Side-chain changes in an antibody Fv modelled against a Pseudonocardia DUF3303 protein

The target was a DUF3303 domain-containing protein from Pseudonocardia.

Target sequence: MLWYCRYKWHSHTTVDALRTRILEQDAAGTNHPERIRGWYDLAGGGAGFMLIDTDEPRELTDMLQPYMDLLTWDVHAVYEQPSYEAIVESFRQRATAE

Starting Fv, numbered sequentially along each chain: VH: QVQLQESGPGLVAPSQSLSITCTVSGFTGPTNNVNWVRQPPGKGLEWLGMILNSGQTFYNSALKSRLSISKDNSKSQVFLKMNSLHTDDTARYYCARLKDKKIDYWGQGTTVTVSS VL: DIVLTQSPASLSASVGETVTITCRASGNIYKYLAWYQQKQGKSPQLLVYYADNLADGVPSRFSGSGSGTQYSLKINSLQPDDFGSYYCQHGHGPPWTFGGGTKLEIK

Co-folded model of the target and the binder:
Amino acid sequence: MLWYCRYKWHSHTTVDALRTRILEQDAAGTNHPERIRGWYDLAGGGAGFMLIDTDEPRELTDMLQPYMDLLTWDVHAVYEQPSYEAIVESFRQRATAE
Amino acid sequence: QVQLQESGPGLVAPSQSLSITCTVSGFTGPTNNVNWVRQPPGKGLEWLGMILNSGQTFYNSALKSRLSISKDNSKSQVFLKMNSLHTDDTARYYCARLKDKKIDYWGQGTTVTVSS
Amino acid sequence: DIVLTQSPASLSASVGETVTITCRASGNIYKYLAWYQQKQGKSPQLLVYYADNLADGVPSRFSGSGSGTQYSLKINSLQPDDFGSYYCQHGHGPPWTFGGGTKLEIK
């Protein structure tokens, strides 16, 4: 199951604080990098998003909650669309059957 | 120089509570964490839990209802508390540092005997 | 919880032999596995972390390997100082666990 996890830094959050937290959680094994399918920062900083692949909502909470004093999360379940060609062909087949 | 030293009560009666203090020194940087591990006489190692530099805690699933780990940074101390002791809790108790995916420095351990 | 099954539970070997100790995890631990040596009456000492990295000061005759659920510690050309107990430990996600241990004795 794929999760879109947008984050925004709190106004007081510093680069050093976040870097330190990431290293601390990495040492504890709670970042689960094997579940991170994508990780994107805004070029201007202060926000970004992760794509996290897990079937266990509790595992997702365990990954994100350690950062809640530094970041605000906005989390949505998502799914990958078929190729453009596949989805359009599916619509064409539906239309001709009607 | 990194050092950890455990201090505990030695002998404790069943049904009472255990408190052990880990005094740490030489920890550098913000990413140092402390683990607690015990070893019953003649048996293997059992992970009890850990406390992260941020104060977040994790516990052994079978023992978590009886365990509490806390710290006092001003005294460079980490505390293990275990309630409702049995004779099976007789063990040598260790604290150890976790840094950079490694449990690299261990205290000498302190023996706790649970007996009437 | 991840259960680590170490094999063998005990092993007798002679100085100069090569031995292999295995650790099987009940689920994928993504190489977050460490090996410790414990000599009689002493605290454990780290040998290997992240499956295959030697800790500082550990002789190169020790080596770790594995991925997924299967891991091993190999000791080439055993020395008298290598006899003692060996434990695997996973650090994937808490709670963490140790294997049951392997006692390595002189034959």

All structures and binding changes described here were predicted by a computational model, and none was measured.

The first round changed heavy-chain Ser54 to Lys and light-chain Trp96 to Asn, and the variant ranked far lower than the starting design. Ser54, in CDR-H2, had hydrogen-bonded to target Glu24, while Trp96, in CDR-L3, had rested against target Ala28. The variant could not be placed reliably on the target. Losing the large indole ring may have been costly, but the two effects could not be separated. The starting design remained the parent.

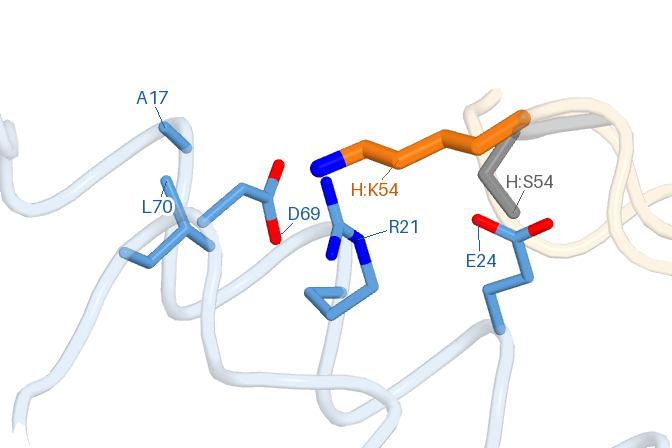
Heavy-chain Ser54 to Lys, laid onto the parent's pose near target Arg21 and Glu24, with the old side chain gray, the new one orange and target residues blue. Each close-up shows one of several predicted models, with close polar atoms joined by dashes; the discussion ignores those that don't recur across predictions.

Heavy-chain Asn33 to Met and Asn53 to Gly came next, and predicted affinity increased. In CDR-H1, Asn33 had only grazed target Glu24 and Ala27, whereas Met33 lay against Glu24, plausibly covering the nonpolar part of its side chain. In CDR-H2, Gly53 gave up the backbone hydrogen bond that Asn53 had made to Glu24. Neither change was tested alone, so the gain belonged to the pair, and both were carried into the new parent.

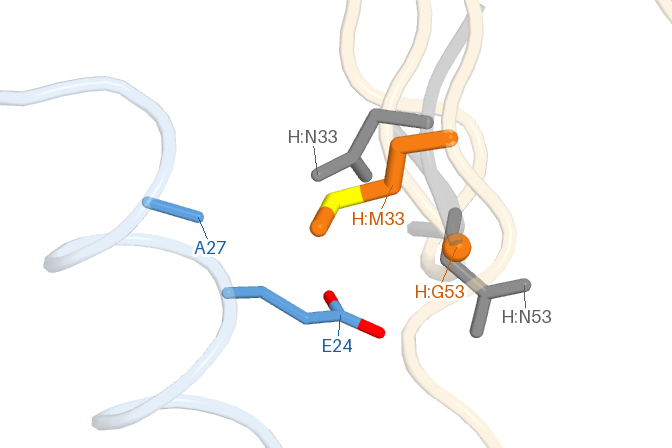
Heavy-chain Asn33 to Met and Asn53 to Gly beside target Glu24 and Ala27.

Combining heavy-chain Met50 to Asn with light-chain Gly93 to Tyr made the modelled interaction much weaker. Met50 had supplied a nonpolar surface for target Ala28, and Gly93 had lain just within reach of Ala28, Gly29 and His32. No dependable binding geometry emerged for the variant. A polar amide beside alanine, a bulky ring in place of glycine, or both could have been responsible.

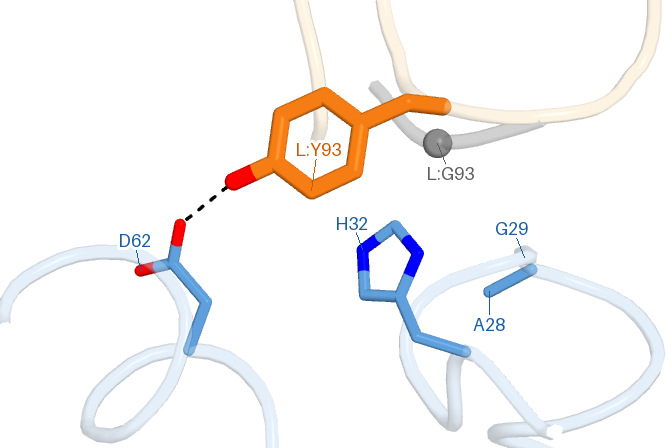
Light-chain Gly93 to Tyr near target Ala28, Gly29 and His32.

With heavy-chain Ser54 changed to Leu, the ranking stayed about level. Leucine kept the backbone hydrogen bond to target Glu24 and added contact with Arg21. Elsewhere in the heavy chain, Gly53 and Lys101 gained hydrogen bonds to Glu24 and Asp26 respectively, but Asp100 came close to the like-charged target Asp26, perhaps offsetting them. A backbone bond needs no particular side chain, which may explain the tolerance. The parent kept serine.

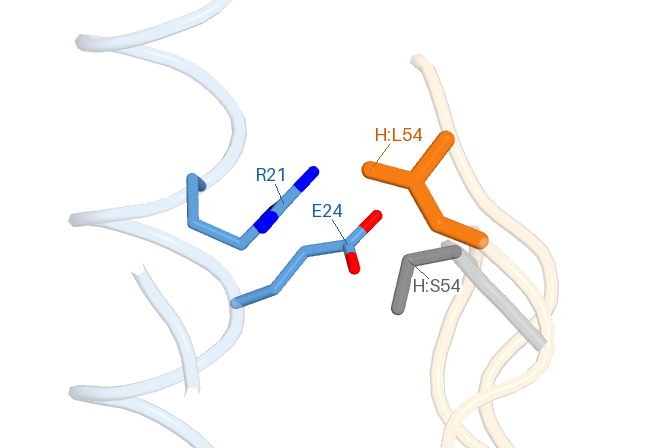
Heavy-chain Ser54 to Leu with target Arg21 and Glu24.

The following round took heavy-chain Leu52 to Phe, and predicted affinity decreased sharply. Leucine, in CDR-H2, had sat against target Ala28, and the ring reached Glu24 and Gln25 as well. Although heavy-chain Gly53 gained a backbone hydrogen bond to Glu24, Met50 lost its packing with Ala28 and Lys101 its packing with Asp26. The larger side chain appeared to add contacts at its neighbours' expense.

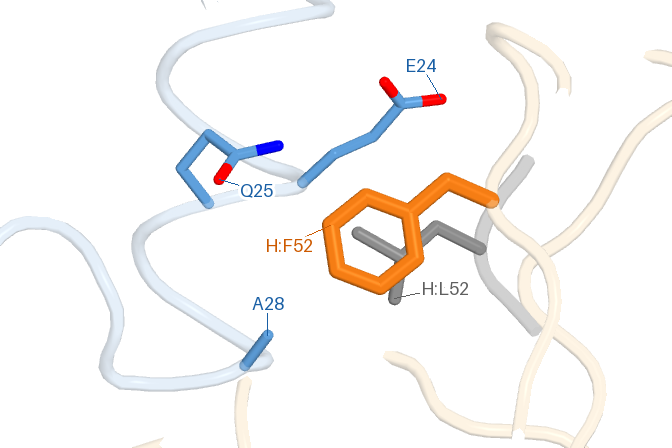
Heavy-chain Leu52 to Phe against target Glu24, Gln25 and Ala28.

Changing heavy-chain Leu52 to Ser also ranked far worse than the parent. Serine touched target Glu24 instead of Ala28. Heavy-chain Met33 shifted from Glu24 to Ala28, Phe58 also met Ala28, and Thr31 reached Leu23. This rearrangement apparently could not replace the nonpolar bulk of leucine.

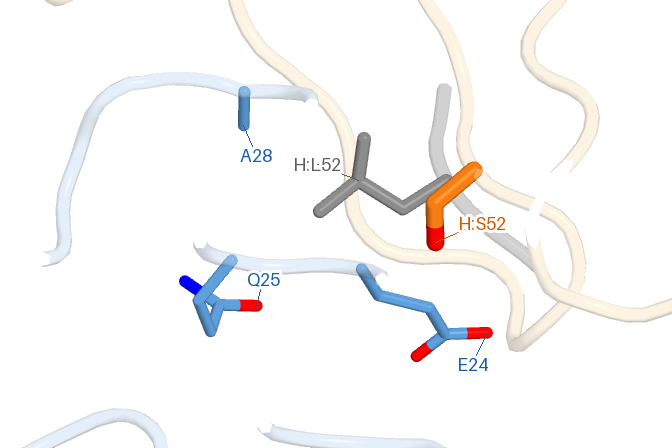
Heavy-chain Leu52 to Ser with target Glu24, Gln25 and Ala28.

When heavy-chain Lys101 was changed to Arg, the modelled interaction became much stronger. Lysine, in CDR-H3, had lain along target Asp26 and formed a salt bridge with it. Arginine kept the bridge, hydrogen-bonded to the Asp26 backbone, made a backbone-to-backbone hydrogen bond with Ala27 and rested against Gly29. Light-chain His92 also gained contact with Glu34. The broad guanidinium group donates hydrogen bonds in several directions, which probably suited this junction of helix and loop, where an acid and backbone groups lie together. This variant became the parent.

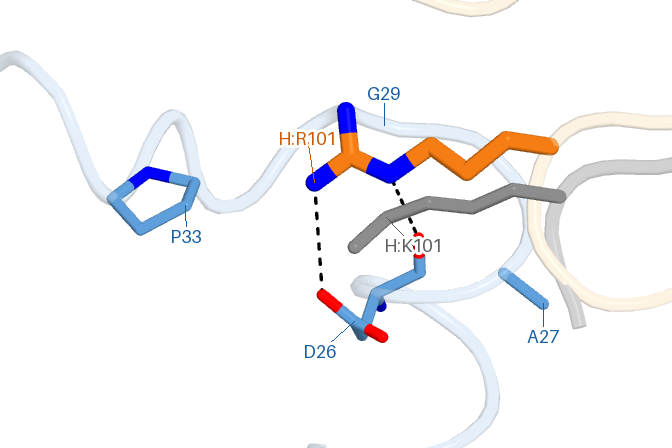
Heavy-chain Lys101 to Arg among target Asp26, Ala27, Gly29 and Pro33.

Heavy-chain Gln56 to Asp ranked lower. The CDR-H2 glutamine had hydrogen-bonded to target Gln25, while aspartate only brushed Gln25 and Pro66. Being shorter and unable to donate a side-chain hydrogen bond, it was presumably a poorer partner for the target amide, and the change was dropped.

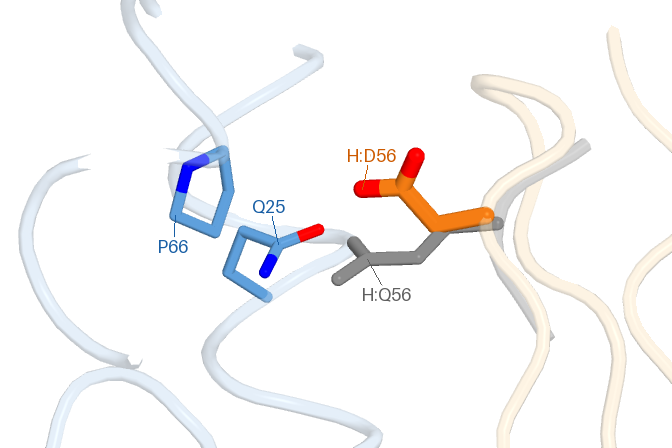
Heavy-chain Gln56 to Asp near target Gln25 and Pro66.

Light-chain Gly93 to Ser left predicted affinity essentially unchanged. Like glycine, this CDR-L3 serine made only glancing contact with target Ala28 and Gly29, now extending to His32. A new hydrogen bond between heavy-chain Thr31 and target Glu24 brought no evident benefit. There seemed to be room for a small side chain here, but glycine was retained.

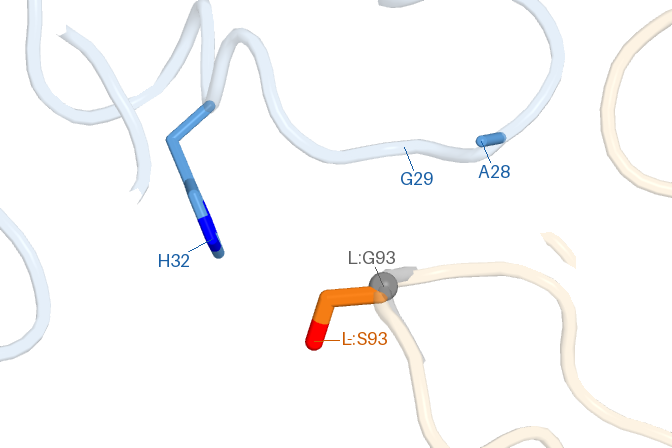
Light-chain Gly93 to Ser beside target Ala28, Gly29 and His32.

A change of light-chain Tyr30 to Trp ranked alongside the parent. Both rings lay against target Glu34 from CDR-L1, and the larger one found no further partner. Either aromatic face appeared adequate, and tyrosine stayed.

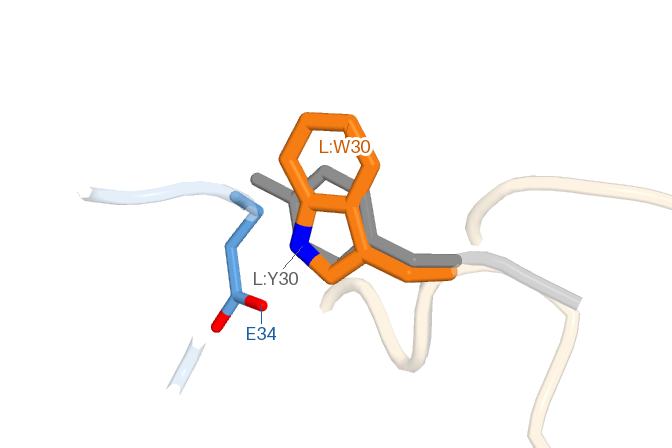
Light-chain Tyr30 to Trp next to target Glu34.

After light-chain Gly91 was changed to Met, the modelled interaction was about as strong as before. Glycine had skimmed target Ala28 and Gly29, and methionine added only a faint contact with Ala27. Light-chain His92 and Gly93 gained hydrogen bonds to target His32 and Gly29 respectively, while heavy-chain Arg101 lost its bonds to the Asp26 and Ala27 backbone and its contact with Gly29. Gains on one chain may have cancelled losses on the other, and the parent was kept.

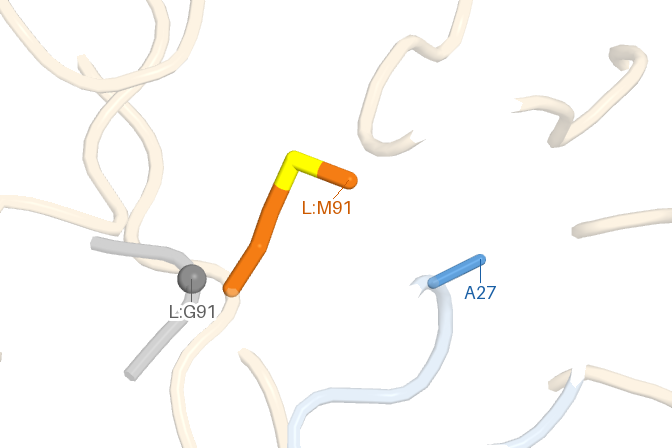
Light-chain Gly91 to Met near target Ala27.

Heavy-chain Gly29 to Ser together with Met33 to Leu ranked far below the parent. Neither glycine nor serine at this CDR-H1 position engaged the target consistently, and Leu33 met target Glu24 as methionine had. Heavy-chain Pro30, Thr31 and Arg101 even gained packing with Thr20, Leu23 and Ala27 respectively. The contacts did not explain the loss, and neither change could be singled out.

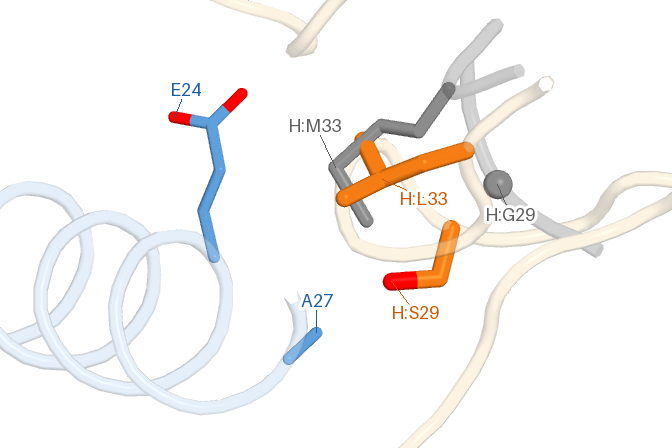
Heavy-chain Met33 to Leu and Gly29 to Ser, with target Glu24 and Ala27.

Predicted affinity decreased when heavy-chain Phe58 to Met was paired with light-chain Tyr30 to Leu. Met58, in CDR-H2, still touched target Thr30, Leu30 still touched Glu34, and heavy-chain Gln56 gained contact with Pro66. Both changes replaced a flat ring with an aliphatic side chain, so a poorer surface fit at one or both sites was a possible cause.

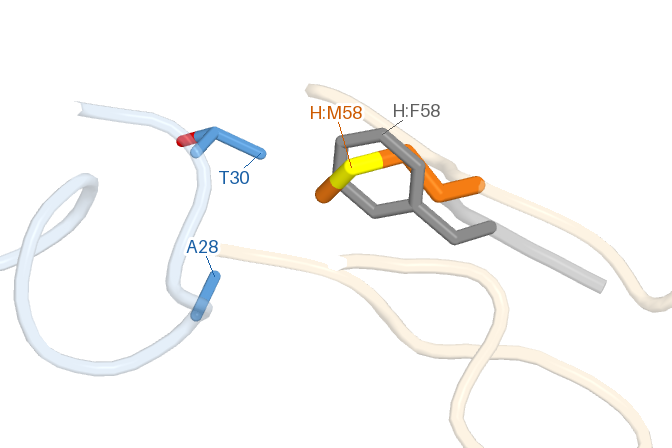
Heavy-chain Phe58 to Met near target Ala28 and Thr30.

Another round joined heavy-chain Leu52 to Lys with Arg101 to Trp, and the variant ranked much worse. The model settled on no trustworthy arrangement of the complex. Lysine brought a charge to the position that had covered target Ala28, and tryptophan could not reproduce arginine's salt bridge to Asp26. Either might have been enough to disrupt the interface.

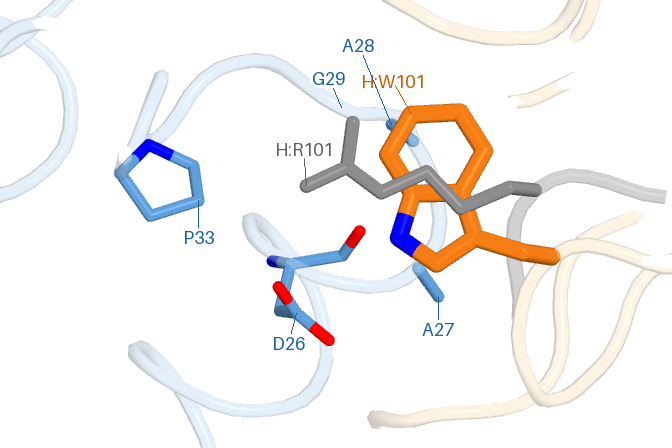
Heavy-chain Arg101 to Trp, laid onto the parent's pose beside target Asp26, Ala27, Ala28, Gly29 and Pro33.

Heavy-chain Leu52 to Asn weakened the modelled interaction greatly. Asparagine lost the contact with target Ala28 and hardly reached Glu24. Heavy-chain Pro30 moved against Thr20, Leu23 and Glu24, but Met33 lost its packing with Glu24, Ser54 its hydrogen bond to that residue, and Arg101 its backbone bond to Ala27. Since asparagine is close to leucine in size, the result suggested that nonpolar character mattered here.

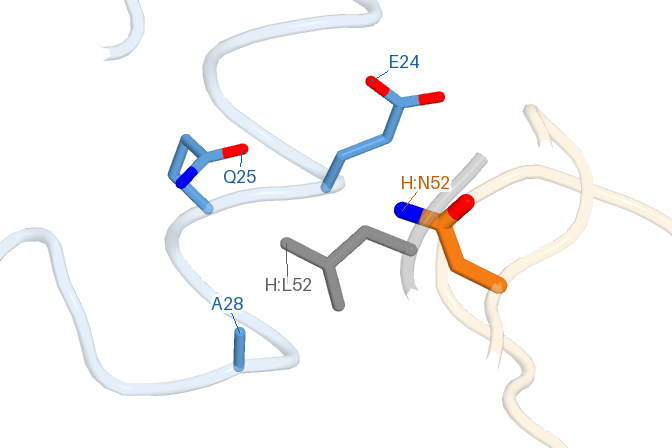
Heavy-chain Leu52 to Asn with target Glu24, Gln25 and Ala28.

With heavy-chain Leu52 changed to Met, predicted affinity fell steeply. Methionine retained target Ala28 and added Glu24 and Gln25, with no losses elsewhere, so the contacts alone did not account for the result. Taken with the phenylalanine, serine and asparagine variants, it implied that the site favored leucine's compact, branched shape as well as its hydrophobicity.

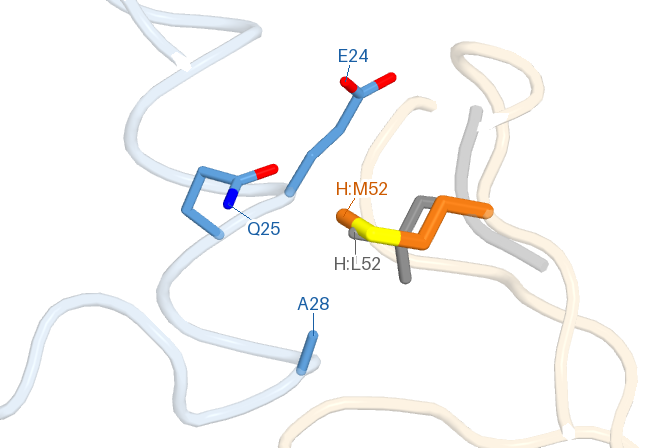
Heavy-chain Leu52 to Met against target Glu24, Gln25 and Ala28.

The pairing of heavy-chain Met50 to Phe and light-chain Pro94 to Met ranked far lower. Phe50 still met target Ala28, and Met94 reached Ala28 while keeping proline's contact with Thr30. Heavy-chain Leu52 and Ser54 gained contacts with Glu24, and light-chain Gly93 formed a backbone hydrogen bond with Gly29. None of this revealed a cause, although crowding around Ala28 or the loss of proline's rigidity in CDR-L3 could have contributed.

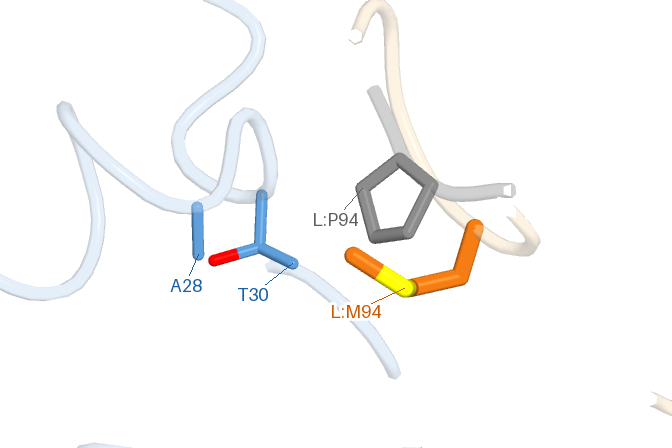
Light-chain Pro94 to Met beside target Ala28 and Thr30.

Changing heavy-chain Arg101 to Leu produced a large decrease in predicted affinity. Leucine lay against target Asp26 and Ala27, but the salt bridge, the hydrogen bonds and the Gly29 contact were gone. New light-chain contacts, from Tyr32 to Pro33, His92 to His32 and Gly93 to Gly29, did not compensate. Read with the lysine comparison, this suggested that both positive charge and hydrogen bonding were important at this position.

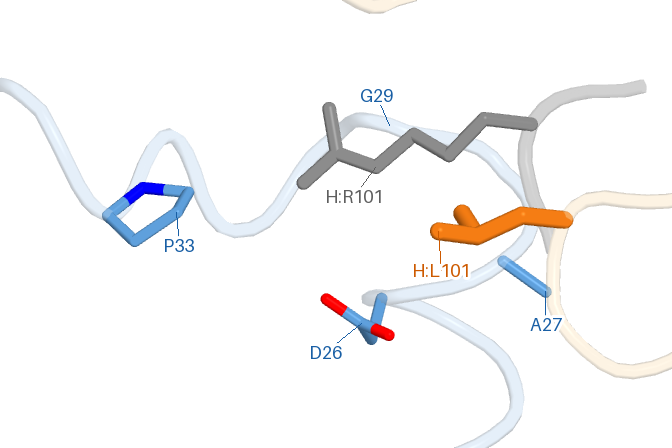
Heavy-chain Arg101 to Leu among target Asp26, Ala27, Gly29 and Pro33.

The best design overall therefore carried heavy-chain Asn33 to Met, Asn53 to Gly and Lys101 to Arg, with the light chain unchanged. It ranked far higher than the starting design, and its interface was predicted with moderate confidence.

Final Fv: VH: QVQLQESGPGLVAPSQSLSITCTVSGFTGPTNMVNWVRQPPGKGLEWLGMILGSGQTFYNSALKSRLSISKDNSKSQVFLKMNSLHTDDTARYYCARLKDRKIDYWGQGTTVTVSS VL: DIVLTQSPASLSASVGETVTITCRASGNIYKYLAWYQQKQGKSPQLLVYYADNLADGVPSRFSGSGSGTQYSLKINSLQPDDFGSYYCQHGHGPPWTFGGGTKLEIK

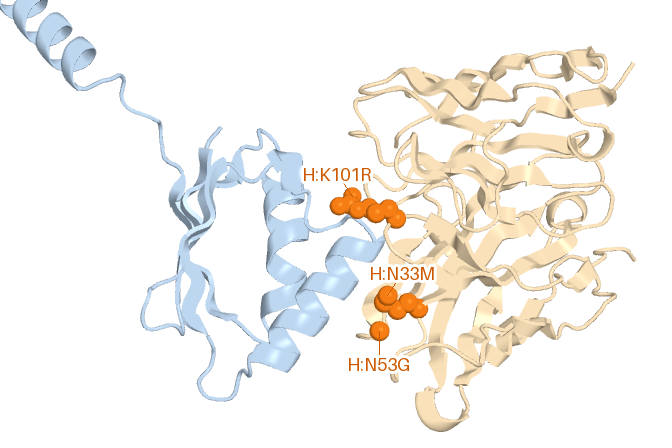
The whole final complex, with the target pale blue, the Fv pale orange and the side chains that differ from the start as orange spheres.

The predictions favored a binder that gripped the target's helix from Glu24 to Ala28 and the stretch just beyond it. The clearest preferences were for heavy-chain Arg101, pairing with Asp26 and the nearby backbone, and heavy-chain Leu52, covering Ala28. Heavy-chain Met50 and light-chain Trp96 also enclosed Ala28, and heavy-chain Met33, introduced with Gly53, lay against Glu24, although these positions were only tested in pairs. Heavy-chain Gln56 was preferred to aspartate as a hydrogen-bonding partner for Gln25. Aromatic residues at heavy-chain 58 and light-chain 30, facing Thr30 and Glu34, were favored as a pair, while heavy-chain 54 and light-chain 91 and 93 tolerated some variation without benefit. The modelling argued against removing the positive charge opposite Asp26, against polar, longer or bulkier replacements for Leu52, and against treating extra contacts as evidence of a better fit.